# Reading a nanobody interface with PagR, mutation by mutation

The target was the transcriptional repressor PagR from a Flavobacteriales bacterium, and the binder was a nanobody (VHH).

Target sequence: MIELKKLETASEMLKAIAHPMRIAIVDMLSDGKKLSVTEIHEALKIEQAVASHHLSILKNKGVLSHERMGKNCYYTLKHPRLSQIIICIDKCQNEI

Starting design: EVQLVESGGGLVQAGGSLRLSCVASGIELKDGANAWYRQPPGNERDWVATILRVATKYADSVKGRFTVSRDNAKNTLYLQMNSLEPEDTATYYCWDIYNRIWGQGTLVTVSS

The starting design sat against PagR mainly through two loops. In CDR2, L52 lay against target M28 and V54 against target D27. R53 formed a salt bridge with target D27, touched target I87 and hydrogen-bonded to target S30, while T50 and K57 bonded to the backbone of target A43 to K45. In CDR3, I97 met target A43, Y98 lay along target K33 and L35, and R100 paired with target E39. Framework W47 rested on target K45.

All structures and binding effects here were computed, not measured. Numbering is sequential along each chain, and residues belong to the binder unless marked as the target's. Each variant was compared with the template, the best design up to that point.

1. The predictions suggested that A55I/I97L left affinity higher, and this variant became the template. A55 had no steady partner, whereas I55 reached target A24. Position 97 moved from target A43 to target L35 and E39, and R53 lost its bond to target S30. Added nonpolar contact probably helped, though neither mutation was tested alone.

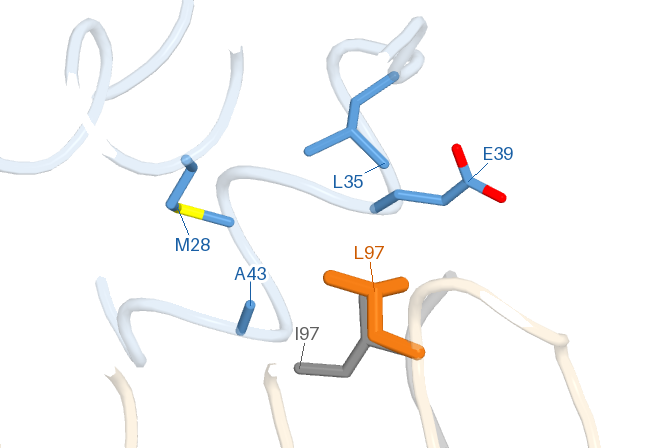
I97L near target M28, L35, E39 and A43, with the old side chain gray, the new one orange and target residues blue. In every panel, a dashed line is a polar contact in that particular model; only those that persist from model to model count as bonds in the text.

2. Following R53N/K57L/R100K, the complex showed essentially unchanged predicted binding, so the template stayed. The pose shifted, and position 53 exchanged salt bridges with target D27 and D90 for a backbone hydrogen bond to target D27. L57 leaned on target L44 in place of lysine's hydrogen bonds, and K100 kept the bridge to target E39. Gains and losses may have cancelled.

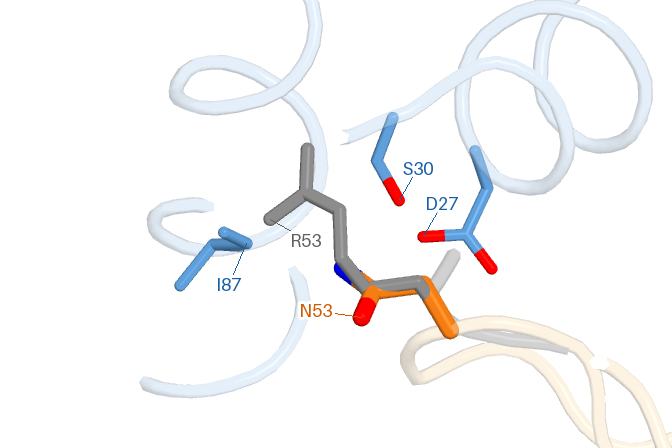
R53N near target D27, S30 and I87, with the old binder laid onto the new pose.

3. R53N alone amounted to a predicted downgrade. Asparagine hydrogen-bonded to target D27 and S30 but gave up both salt bridges, and binder D31 came close to the like-charged target D31. Neutral hydrogen bonds apparently could not repay those electrostatic costs.

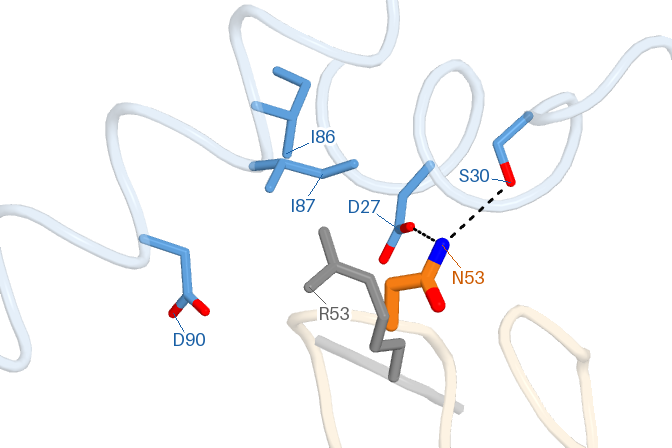
R53N among target D27, S30, I86, I87 and D90.

4. R100N seemed to leave computed affinity lower. Arginine had paired with target E39 and bonded to the backbone of target K34, whereas the shorter, uncharged asparagine found no lasting partner. Since lysine had preserved the bridge, reach and positive charge probably mattered here.

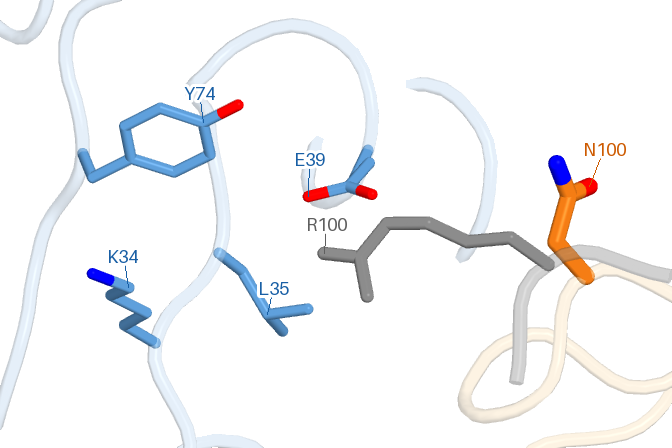
R100N near target K34, L35 and E39.

5. Following A33I/R53N/K57L, the complex showed improved predicted binding, and all three mutations entered the template. Where alanine had made no steady contact, I33 nestled against target M28, L35 and A43, a nonpolar patch suited to a branched hydrocarbon. The pose shifted, with N53 against target D27 and S30, L57 against target L44, and new hydrogen bonds from K30 to target K33 and Y37 to target K45. Filling the patch was a plausible benefit, but A33I was not isolated.

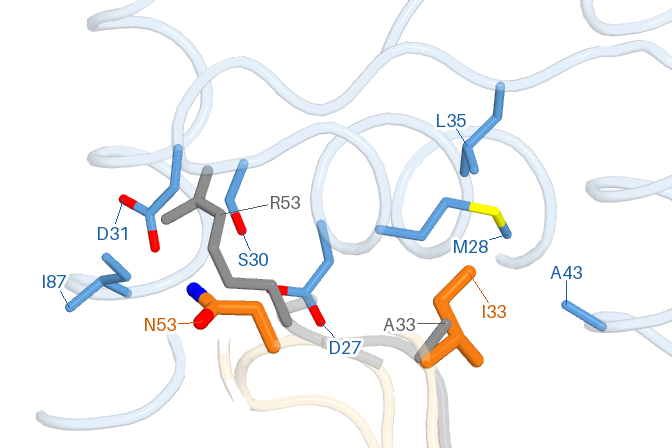
R53N and A33I near target D27, M28, S30, L35 and A43, with the old binder laid onto the new pose.

6. N53R/R100L counted as a large downgrade to predicted binding. No reliable pose emerged, so there were no new contacts to read. Leucine could not keep R100's salt bridge, by now with target E42, and arginine at 53 may have fitted the shifted pose poorly.

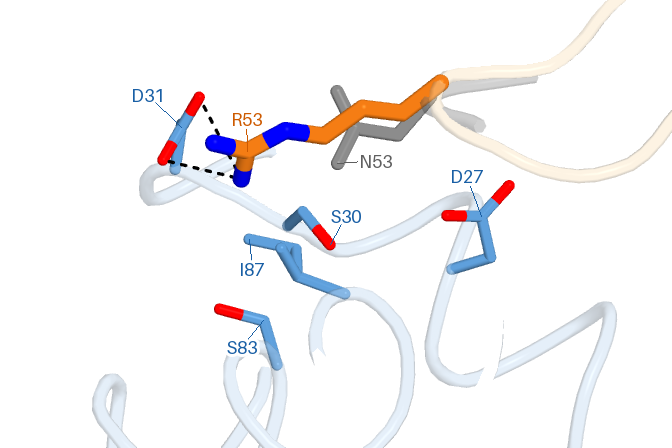
N53R near target D27, S30, D31 and I87.

7. D31Y/I33T/L52M appeared to leave modelled affinity about where it was, and was not kept. T33 only grazed the patch that isoleucine had covered. However, Y31 gained contact with target D31, and M52 reached target L44 while retaining target A24 and M28, which may have compensated.

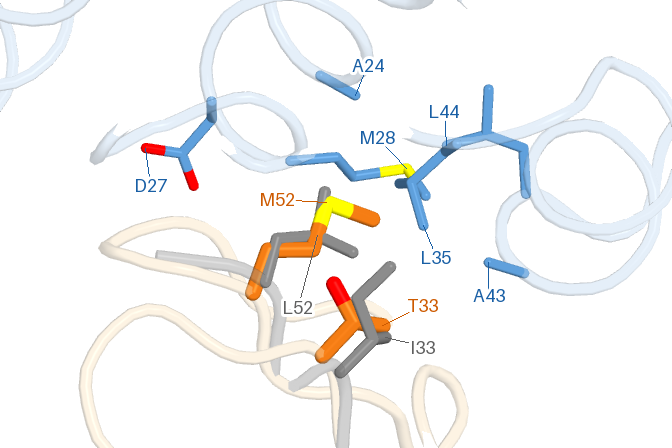
L52M and I33T near target A24, M28, L35, A43 and L44.

8. With L97Y, the complex showed improved computed binding, giving a new template. Leucine had touched target E39, E42 and A43, and tyrosine kept the latter two. Elsewhere V54 gained target I87 and L57 left target L44. The broad ring may have seated the binder better, though its own contacts did not explain the gain.

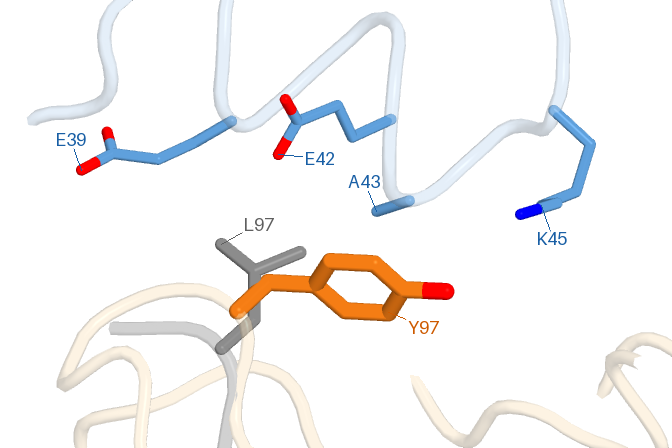
L97Y beside target E39, E42, A43 and K45.

9. G32R/I33V/R100I was a large predicted downgrade. R32, like glycine, hardly met target K33. Valine, one carbon smaller than isoleucine, only brushed target M28 and L35, and I100 lost the salt bridge to target E42. Loosening two anchors together was the likely cause.

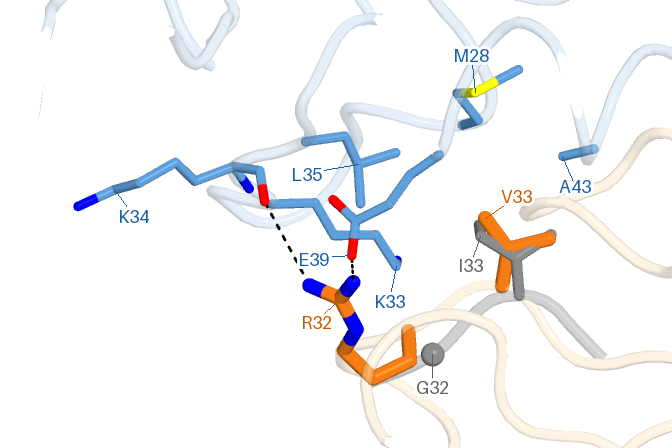
I33V and G32R near target M28, K33, L35 and A43.

10. D31T seemed to leave predicted affinity where it was, and the template stood. Both side chains only skimmed target K33, so the negative charge apparently contributed little.

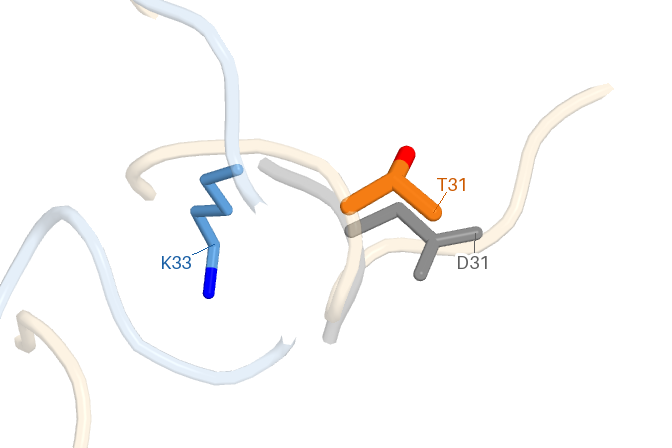
D31T beside target K33.

11. Following K30R/D31T, modelled binding was about the same, and neither mutation was kept. Position 30 bonded to target K33 through its own backbone, which arginine supplied as readily as lysine. T31 remained peripheral.

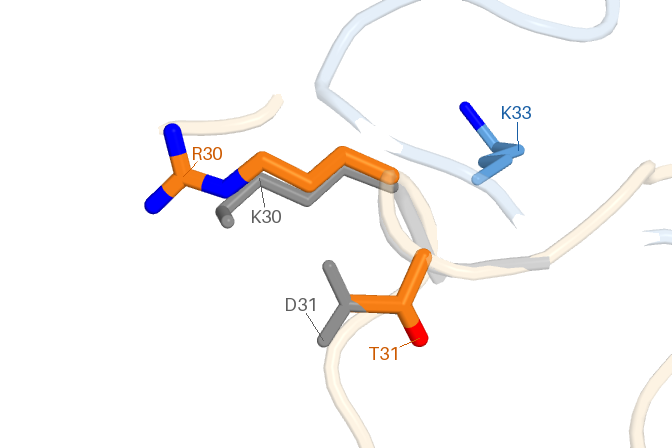
K30R and D31T beside target K33.

12. G32S/Y97L read as neutral for predicted binding, leaving the template in place. S32 scarcely reached target K33, and L97 met target E39 instead of target E42 and A43. L57 regained target L44, while I33 lost target L35. Tyrosine's earlier advantage was not evident in this combination.

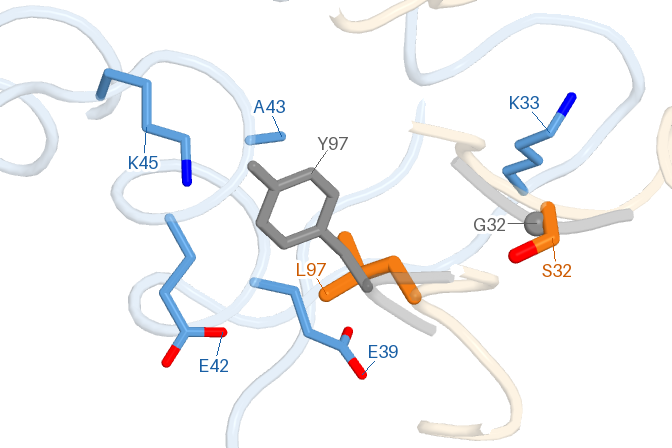
Y97L and G32S near target K33, E39, E42 and A43.

13. L52F/I55L/L57K appeared to leave computed affinity far lower. In the template, L52 fitted against target A24 and M28, I55 lay against target I23, D27 and I86, and L57 was barely engaged. The variant could not be placed with confidence. A bulkier ring or altered branching may have spoiled the fit, but no single mutation could be blamed.

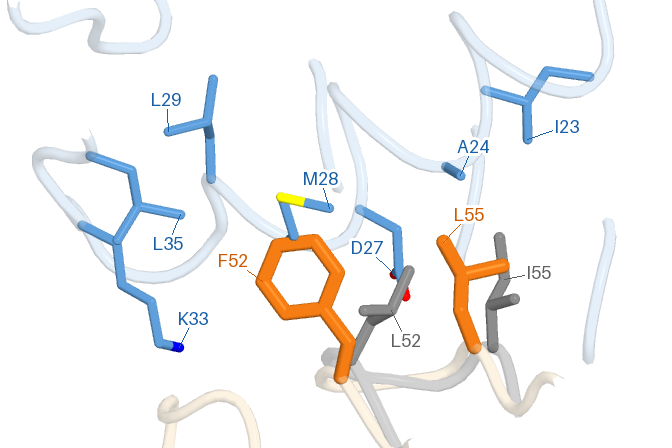
L52F and I55L near target I23, A24, D27 and M28, with the variant laid onto the template's pose.

14. After D31T/N34L/Y97L, the complex showed much the same predicted binding, and the template was retained. Position 34 had no steady partner before or after, and T31 stayed marginal. L97 covered target E39, E42 and A43, and L57 returned to target L44, perhaps offsetting the loss of the ring and of K30's backbone bond.

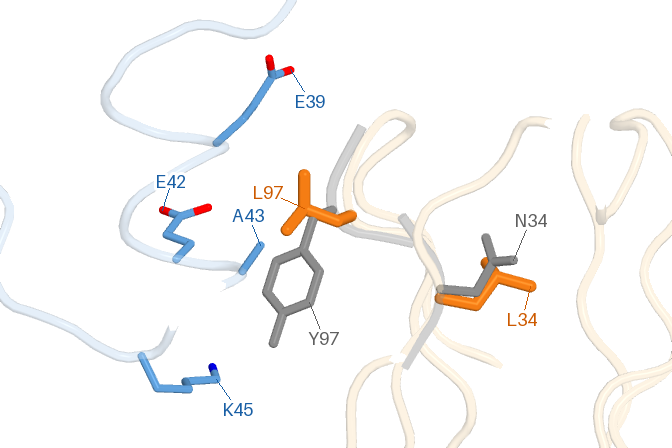
Y97L and N34L with target E39, E42, A43 and K45.

15. D31T/Y97L was neutral for expected binding and was not adopted. T31, L57 and L97 made the same contacts as in the preceding variant, suggesting that N34L had mattered little and that leucine remained serviceable at 97.

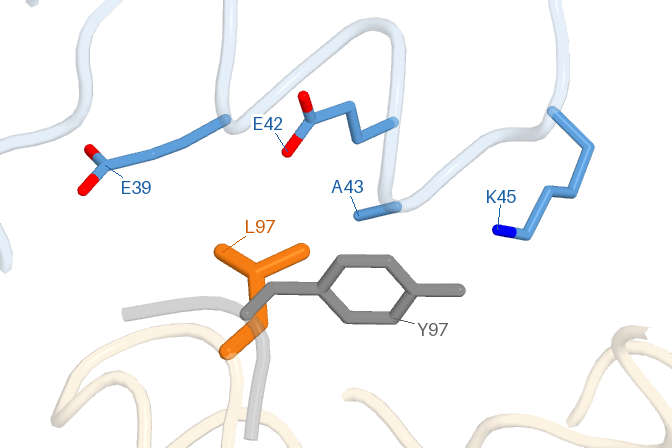
Y97L beside target E39, E42, A43 and K45.

16. D31T/N53I/Y97L seemed to leave predicted affinity lower. Only N53I distinguished it from the preceding variant. Isoleucine kept the backbone bond to target D27 and reached target I87, but lost the hydrogen bond to target S30. L97 also loosened, while T31 gained bonds to target D31 and K33. Position 53 apparently needed a polar side chain for its polar surroundings.

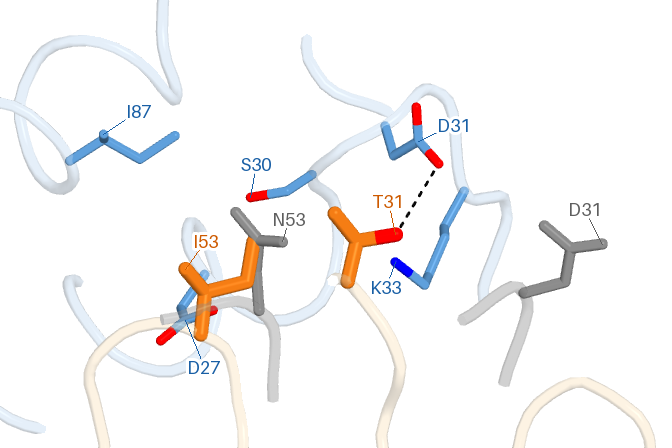
N53I and D31T near target D27, S30, D31, K33 and I87.

17. Following I55T, the complex showed severely impaired predicted binding. Threonine kept the backbone bond to target D27 and added a side-chain bond, but lost target I23 and I86. V54 also left target I87, and Y98 left target L35. An extra hydrogen bond was apparently a poor exchange for burying nonpolar surface.

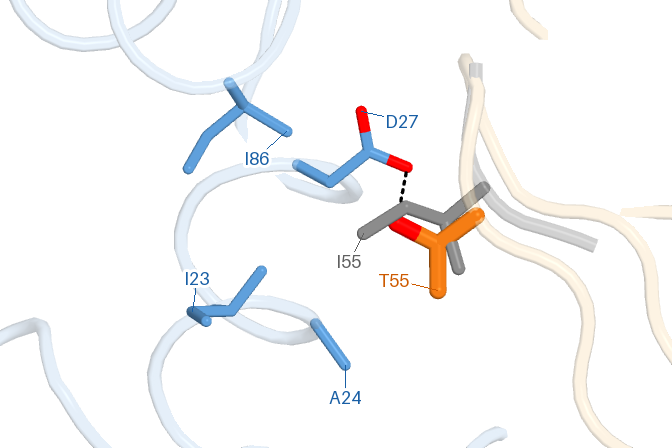
I55T among target I23, A24, D27 and I86.

18. L52V/I55R was a steep downgrade to computed binding. No trustworthy pose was found, so any explanation was tentative. Valine shortened the side chain that had met target A24 and M28, while arginine brought a long, charged group to the position facing target I23 and I86.

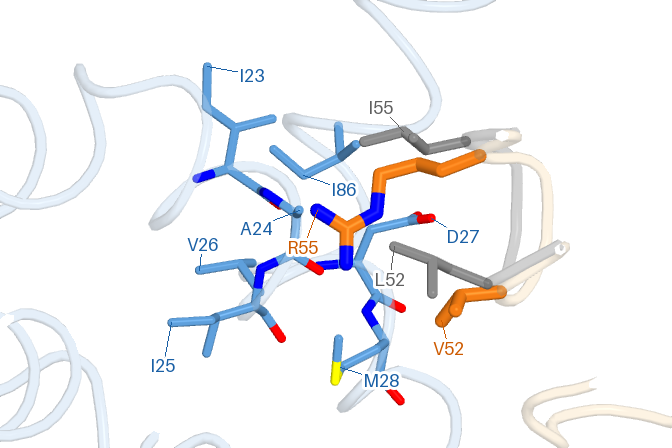
I55R and L52V near target I23, A24, D27, M28 and I86, with the variant laid onto the template's pose.

19. G32S appeared to leave predicted affinity where it was, and was not kept. Serine, like glycine, only brushed target K33. I33 and Y98 lost contact with target L35 at no evident cost, so not every contact appeared essential.

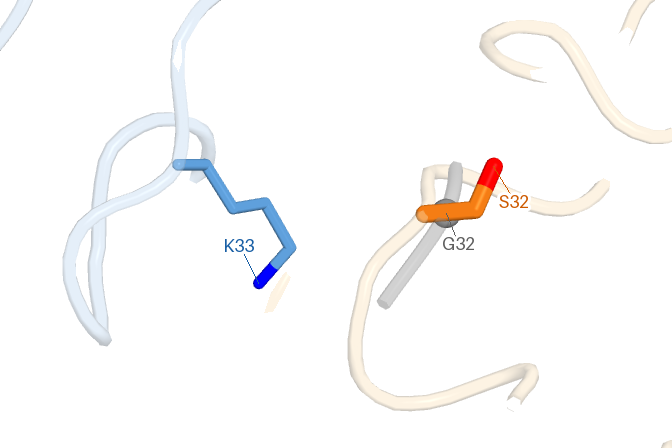
G32S beside target K33.

The best design overall was variant 8, which carried A33I/R53N/A55I/K57L/I97Y relative to the start. It was predicted to bind far better than the starting design, with a confidently modelled interface.

Final design: EVQLVESGGGLVQAGGSLRLSCVASGIELKDGINAWYRQPPGNERDWVATILNVITLYADSVKGRFTVSRDNAKNTLYLQMNSLEPEDTATYYCWDYYNRIWGQGTLVTVSS

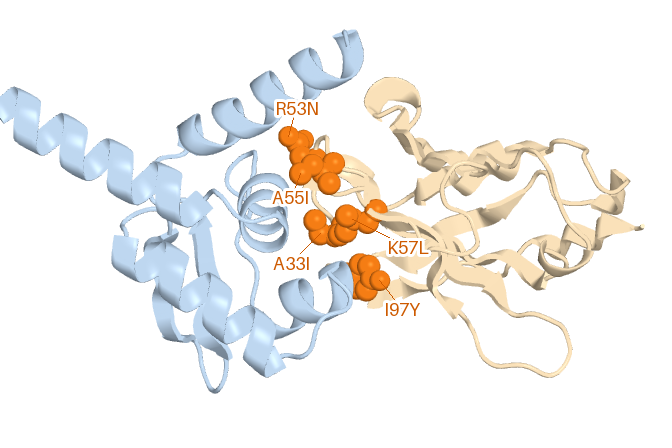
The final complex, with the target pale blue, the binder pale orange and side chains that differ from the start as orange spheres.

Taken together, the predictions favored well-fitted nonpolar side chains on this target: isoleucine at 55 against target I23 and I86, isoleucine at 33 against target M28 and L35, and leucine, or possibly methionine, at 52 against target A24 and M28. The evidence was most direct at 55. Nearby, V54 covered target I86 and I87, and the backbone of residues 53 to 55 hydrogen-bonded to target D27.

Around that core, they favored a polar residue at 53, which in the final pose was asparagine bonded to target S30, and a long, positive side chain at 100 for target E39 or E42. Tyrosine suited 97, although leucine matched it in several combinations. Y98 met target L35, framework Y37 and W47 held target K45, and positions 30, 31, 32 and 34 tolerated some change without benefit. The predictions argued against a polar residue at 55, a nonpolar one at 53 and loss of the charge at 100. Less certainly, because those mutations came in groups, they also disfavored shrinking 33 or placing phenylalanine or valine at 52.